Mutations in a minibinder against a Bacteroidota serine acetyltransferase

The binder covered a surface near the N-terminus of serine acetyltransferase from Bacteroidota, where largely hydrophobic helical side chains lay beside loops offering both polar and nonpolar groups. The starting design was a 64-residue minibinder that met this surface with its first helix. All structures and binding effects described here were predicted by computation, and none was measured.

Target sequence: MNKSYSIIQDWQANRKYTKGKLITVCFRIAHLASRNSLMKILLMPYLIIYKLIFEWILGIEIPYNLNIGKGFVVWHGPGLIIHRNSIIGSNCTLRHATTIGNKGFSNIECPKIGNNVNIGAHVCILGNIIVGDNAIIGAGSIVIKDVPSNAVVAGNPARIVNYNSPSKPELSD

Starting binder sequence: SMMDMLYILFKKLDKVLDALNDTDDEILSDDDDAEAKAKRTKKKMKKAAAHAKDFFKELYRQLQ

Backbone model:
């Protein structure tokens, strides 16, 4: 049986966007290479090139040791900056010019992003906050407080403007 | 198409990397003696080399 991790585990999620396919494959290769000593030794030049190309040339900061769930979707890329202490669940969509990180004080804790979260372009998600499953973050939003599951938020500072249907998890369904 | 050809190459690369990262099947501790560690590493490298040959054969075919 094949292992659960695959360097192409995001390929189908990015089926409509060639650049997204390549960004996520490169990330998954680098992530796998960073997980044990044998891989690091064999792929150290790749890890160096990954940082150089992505961070210094493309302006895409996706640290290779970042924990991102399967089905990671990336649109465009430039200006996407994710702090290495962030956690991102499965089936999340990220777009260009978006920052996920700490607030810049001595607080090194970063956001925890749930599953199926759709994050617009030009978004900042900052601080030790939780973004619940299925949330939608409108383009241009500044998110500094927890976002409930299924919420649609927008604005600076972001506030809840709607809920996905259903608005709450309920046992009656 | 070019993306279909890249997909095939990445699938073969995935097998190379899986062979090198076969930690789920190796539950023994790193405290095993040096001979046992060397034997397991050699087995991983041989398996990875077989998949690497397959990867490069496909790469060569695509460049024709």
């Amino acid at each position: 049986m094949n292992k659960s991790y695959s360097i192409i585990q995001d390929w189908q999620a990015n089926r409509k966007y060639t650049k997204g396919k390549l960004i996520t494959v490169c990330f998954r290769i680098a992530h796998l290479a960073s997980r044990n000593s044998l891989m690091k030794i064999l792929l150290m030049p790749y890890l160096i090139i990954y940082k150089l190309i992505f961070e210094w040339i493309l302006g895409i900061e996706i640290p290779y040791n970042l924990n991102i769930g399967k089905g990671f979707v990336v649109w465009h890329g430039p200006g996407l900056i994710i702090h290495r202490n962030s956690i991102i669940g499965s089936n999340c969509t990220l777009r260009h010019a978006t920052t996920i990180g700490n607030k810049g004080f001595s607080n090194i804790e970063c956001p925890k992003i749930g599953n199926n979260v759709n994050i617009g372009a030009h978004v900042c998600i900052l601080g030790n906050i939780i973004v619940g499953d299925n949330a939608i973050i409108g383009a241009g939003s500044i998110v500094i407080k927890d976002v409930p599951s299924n919420a649609v938020v927008a604005g600076n500072p972001a506030r809840i403007v709607n809920y996905n249907s259903p608005s709450k998890p309920e046992l009656s369904d | 198409s070019m993306m279909d050809m890249l997909y095939i190459l990445f699938k073969k690369l995935d097998k190379v990397l899986d062979a090198l990262n076969d930690t789920d099947d190796e539950i023994l501790s790193d405290d095993d003696d040096a001979e046992a560690k060397a034997k397991r590493t050699k087995k991983k490298m041989k398996k990875a080399a077989a998949h690497a040959k397959d990867f490069f054969k496909e790469l060569y075919r695509q460049l024709q």

Each round mutated the best binder up to that point, called the reference, and compared the variant with it. The starting design was the first reference.

Round 1. D14H replaced an aspartate in binder helix 1 that lay against target S6 and I7 and hydrogen-bonded to S6 and the I7 backbone. Predicted affinity for the variant went down, and D14 was retained. The histidine contacted target Y5, S6 and I7 and bonded to the backbone of Y5 and I7, but no longer to S6. Its bulkier ring may have suited this loop less well than a compact carboxylate.

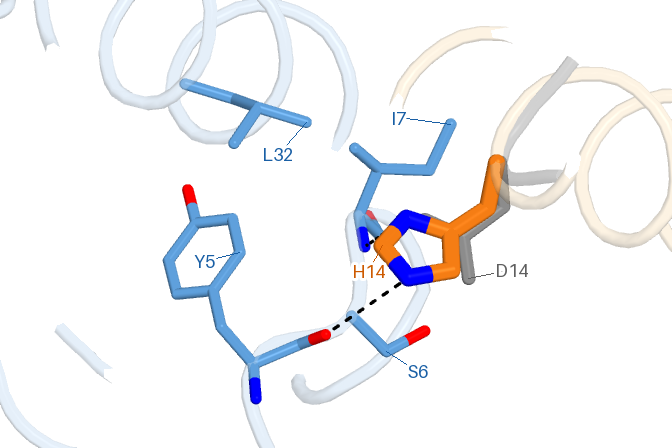
D14H with target Y5, S6, I7 and L32, showing the old side chain in gray, the new one in orange and target residues in blue. In every panel, a dashed line is a polar contact in that particular model; the discussion ignores those that don't recur across predictions.

Round 2. D14I exchanged the same aspartate, the partner of target S6 and I7, for a branched hydrophobic residue. The mutation seemed to diminish predicted affinity greatly and was dropped. The variant could not be placed reliably on the target, so its contacts were unknown. An isoleucine side chain cannot form hydrogen bonds, which probably left the loop's polar groups without a partner.

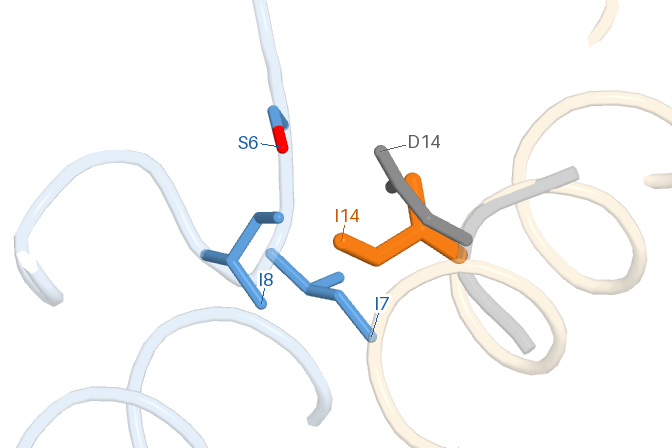
D14I laid onto the earlier design's pose, with target S6, I7 and I8.

Round 3. D22E lengthened an acidic side chain in binder helix 1 that had no consistent contact with the target. It made modelled binding essentially no different, and the reference stood. The glutamate also formed no lasting contact, suggesting that the extra reach offered nothing here.

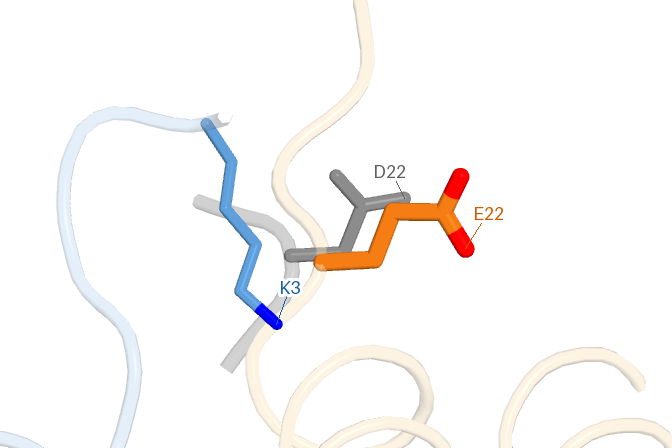
D22E with target K3.

Round 4. E35K reversed a charge in binder helix 2, at a residue that did not engage the target. Predicted affinity stayed about the same, and the mutation was not kept. The lysine likewise remained clear of the target, probably too distant for its charge to matter.

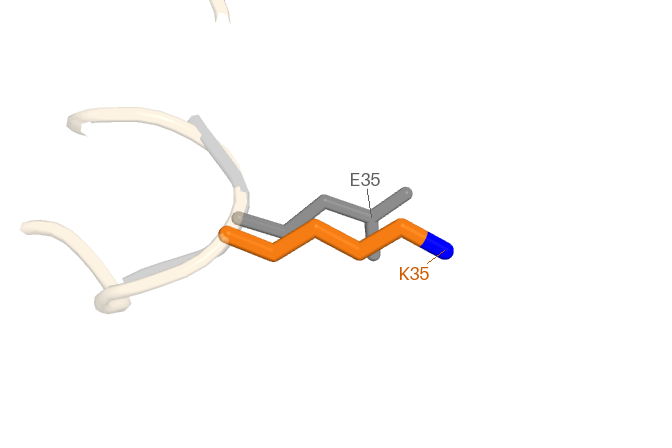
E35K, with no target residue close enough to be drawn.

Round 5. D14S put a small hydroxyl side chain in place of the aspartate bonded to target S6 and the I7 backbone. It appeared to reduce computed affinity sharply and was discarded. Serine still touched target I7 but made neither hydrogen bond. Polarity alone thus seemed insufficient, and the reach and charge of aspartate may both have helped it hold the loop.

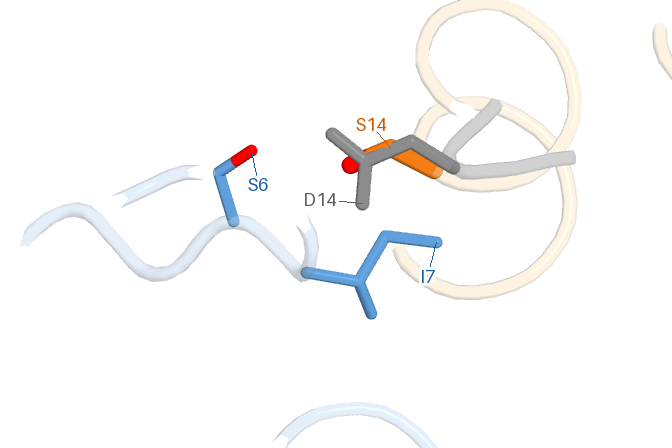
D14S with target S6 and I7.

Round 6. F10I removed an aromatic ring in binder helix 1 that rested against target I8, W11, L22 and V25. It made predicted binding weaker, so F10 stayed. Isoleucine touched target I7, I8, W11 and V25 but not L22, and binder M3 lost its contact with target K21. A shorter side chain, branched close to the backbone, probably filled this hydrophobic patch less well.

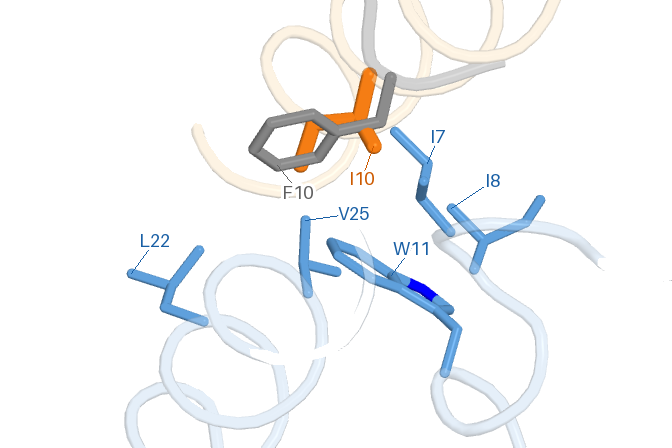
F10I with target I7, I8, W11, L22 and V25.

Round 7. D25P introduced proline late in binder helix 1, where the aspartate had no persistent target contact. Computed affinity was largely unchanged, and the reference was retained. The proline did not engage the target either. Although proline often disrupts helices, any distortion here apparently spared the interface.

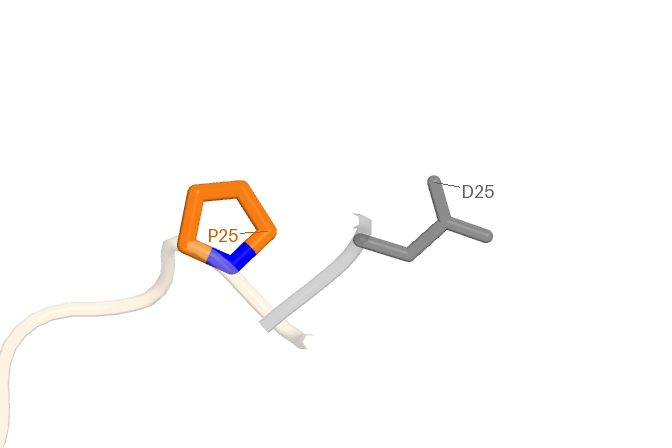
D25P, with the old binder laid onto the new pose and no target residue near enough to be drawn.

Round 8. D18K reversed the charge of a residue in binder helix 1 that only grazed target K3 and Y5. It seemed to enhance predicted affinity, and the variant became the reference. The lysine hydrogen-bonded to the backbone of target Y5. Farther along, binder D24 gained packing and a hydrogen bond to the backbone at target M39, and binder D25 bonded to target N36. A long hydrogen-bond donor probably reached the loop more easily and may have helped seat the rest of the helix.

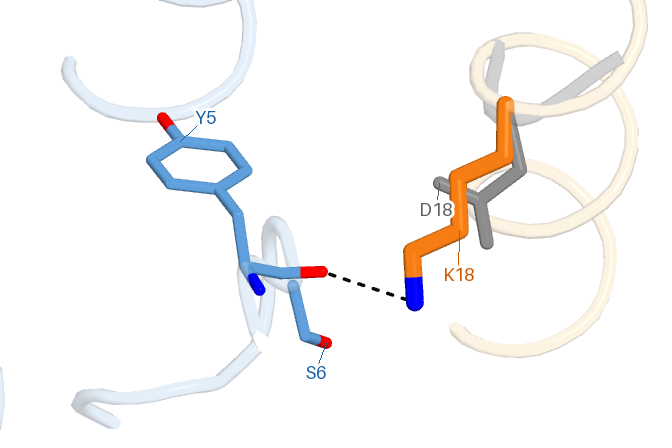
D18K with target Y5 and S6.

Round 9. N21H replaced an asparagine in binder helix 1 that hydrogen-bonded to target N36 and touched M39. It made little difference to modelled binding and was not adopted. Histidine kept the bond and contacted target M1, L32, N36 and M39, while binder D24 lost its packing against target M39. These gains and losses may have cancelled.

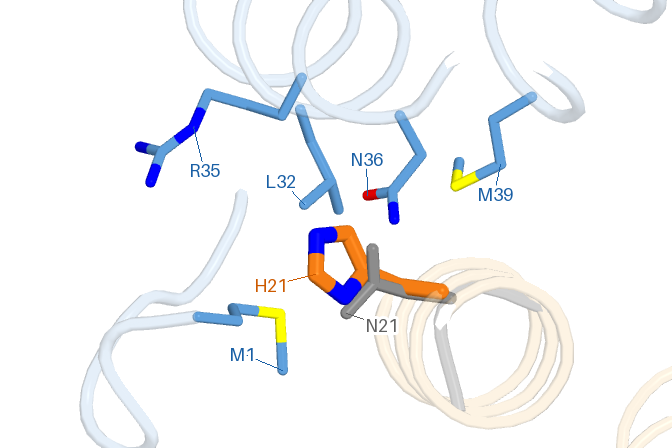
N21H with target M1, L32, R35, N36 and M39.

Round 10. L20G removed a side chain in binder helix 1 that lightly brushed target M39 and L42. Predicted affinity fell, and L20 was kept. Glycine made no stable contact, and binder D24 lost its packing against target L38 and M39 and its bond to the M39 backbone. Leucine may have supported this stretch both by covering hydrophobic surface and by favoring a helix more than glycine does.

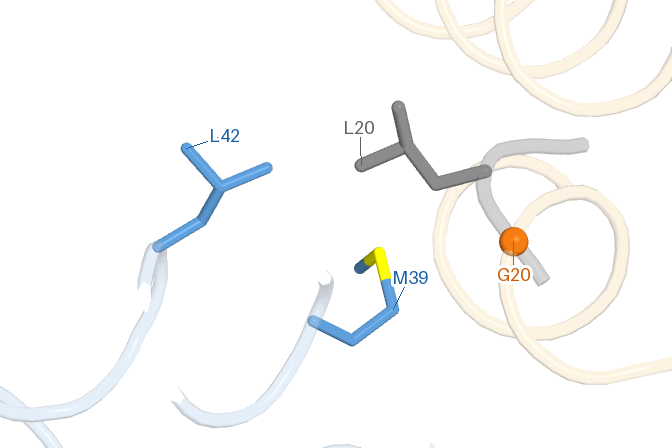
L20G with target M39 and L42.

Round 11. D14I was applied to the reference carrying K18, in which D14 still bonded to target S6 and the I7 backbone. The mutation appeared to diminish modelled affinity severely and was rejected. As before, no dependable bound arrangement emerged. The added bond from binder K18 to the same loop apparently could not compensate for losing the aspartate.

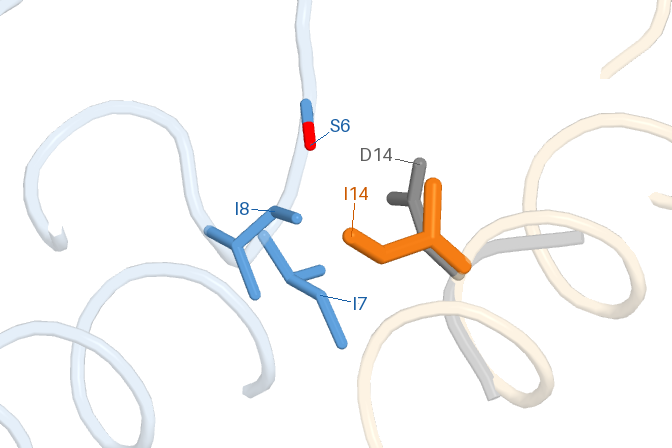
D14I superimposed on the earlier design's pose, with target S6, I7 and I8.

Round 12. K11E and N21V were made together in binder helix 1, where K11 lay against target I8, and N21 bonded to target N36 and touched M39. The pair made predicted binding stronger, and both mutations entered the reference. E11 kept the contact with target I8, while V21 gave up the side-chain hydrogen bond and nestled among target M1, L32, R35 and M39. Binder D14 lost its bond to target S6, and binder L17 its contact with target M39. Valine plausibly suited its mostly nonpolar surroundings, but neither mutation was tested alone, so neither could be credited.

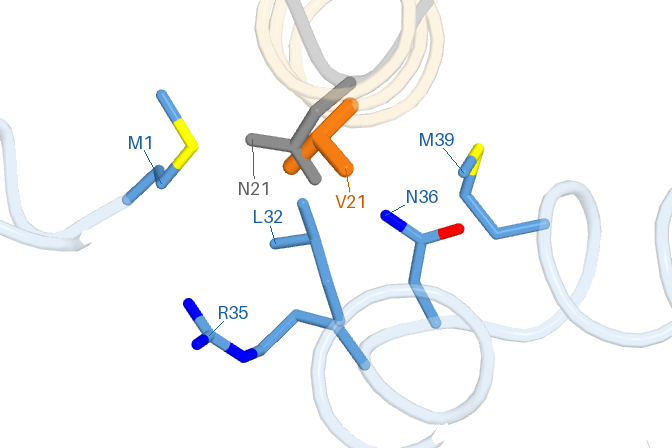
N21V with target M1, L32, R35, N36 and M39.

Round 13. D24G removed an aspartate in binder helix 1 that contacted target L38 and hydrogen-bonded to the M39 backbone. Predicted affinity went up, and the variant became the reference. Glycine only skimmed target N36 and L38, but the backbone of binder V21 gained a hydrogen bond to target N36. Removing the side chain may have let the helix settle closer, or avoided burying a charge beside hydrophobic residues.

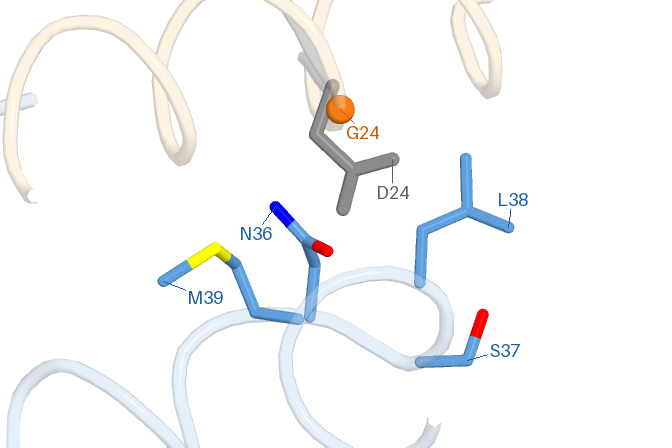
D24G with target N36, S37, L38 and M39.

Round 14. K43E reversed the charge of a lysine in binder helix 2 that had no regular contact with the target. It seemed to leave computed affinity intact and was not carried forward. The glutamate found no target partner either, consistent with this helix lying outside the interface.

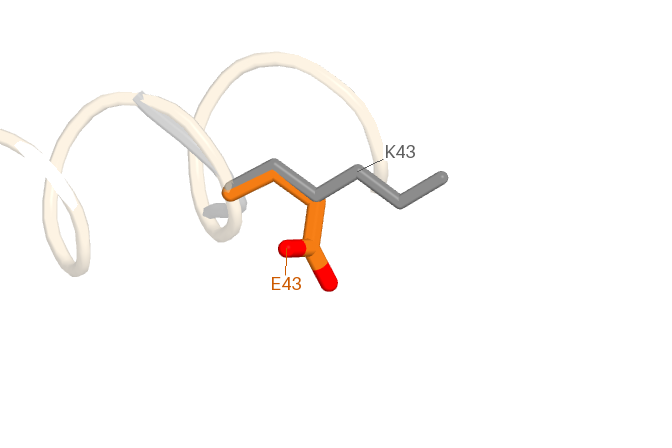
K43E, with no target residue close enough to be shown.

Round 15. L28G removed a leucine late in binder helix 1 that leaned on target N36 and L38. It made predicted binding much the same, and the reference was unchanged. Glycine lost those contacts, binder I27 parted from target L38, and binder V21 from target L32. However, binder L17 regained target M39 and binder T23 reached target L38, which may have offset the losses.

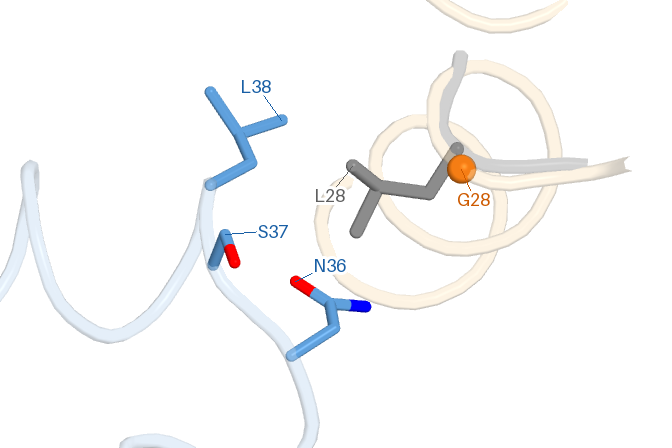
L28G with target N36, S37 and L38.

Round 16. F10M and L20M placed two methionines in binder helix 1, where F10 touched target I7, I8, W11 and V25, and L20 touched target M39 and L42. Modelled affinity stayed about level, and neither mutation was kept. Binder M10 retained all of its predecessor's partners except target W11, which binder L6 now contacted, and M20 met the same residues as leucine had. Flexible hydrophobic chains probably adapted to both sites, although opposing effects of the two mutations could not be excluded.

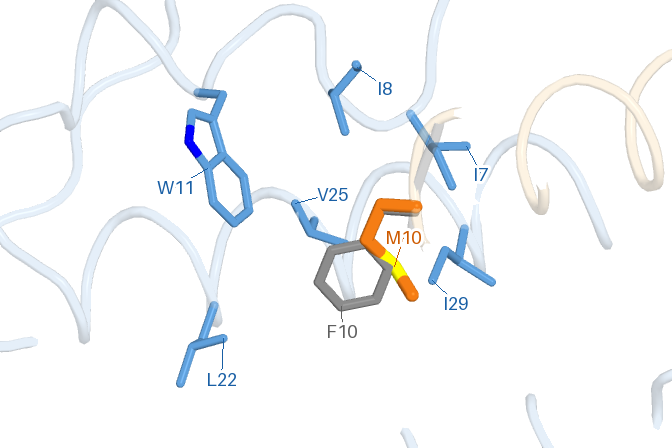
F10M with target I7, I8, W11, L22, V25 and I29.

Round 17. E11T and L17K were combined in binder helix 1, where E11 touched target I8 and L17 sat against target I7, I29 and L32. Together they seemed to diminish predicted affinity greatly, and both were dropped. No reliable placement on the target was obtained. A charged lysine among three aliphatic target side chains was a plausible cause, but its effect was not separated from that of E11T.

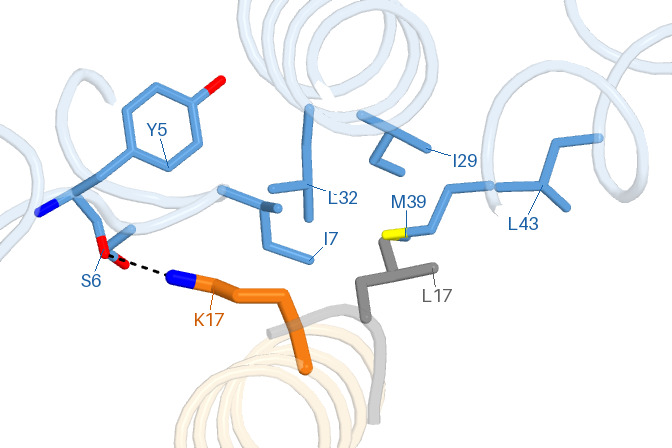
L17K with target Y5, S6, I7, I29, L32, M39 and L43.

The best design overall was the reference from round 13, carrying K11E, D18K, N21V and D24G. Its predicted binding was far stronger than that of the starting design, and its interface was modelled with confidence.

Final binder sequence: SMMDMLYILFEKLDKVLKALVDTGDEILSDDDDAEAKAKRTKKKMKKAAAHAKDFFKELYRQLQ

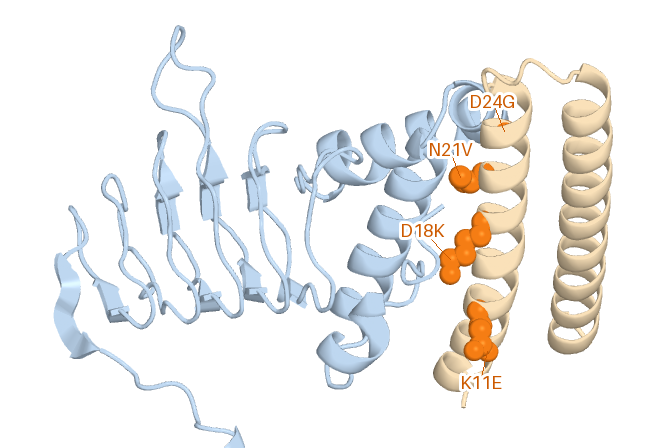
The whole final complex, with the target in pale blue, the binder in pale orange and side chains that differ from the start as orange spheres.

For this target, the predictions favored a hydrophobic stripe along one binder helix. At one end, binder M3, Y7 and F10 gathered around target W11. Position 10 favored phenylalanine over isoleucine and accepted methionine alongside L20M. Farther along, binder L13, L17, L20 and V21 covered a patch that included target I7, I29, L32, M39 and L42. Valine at binder position 21 was favored in combination with glutamate at 11.

Beside that stripe, the predictions favored hydrogen bonds to the target's loop backbone: aspartate at binder position 14 for target I7, and lysine at 18 for target Y5. Glycine was preferred to aspartate at binder position 24, next to target N36 and L38. The mutations tried at binder positions 22, 25, 28, 35 and 43 mattered little. The changes to avoid, on these predictions, were replacing binder D14, especially with isoleucine or serine, placing isoleucine at 10, stripping the side chain from 20 and, less certainly, putting a charge at 17.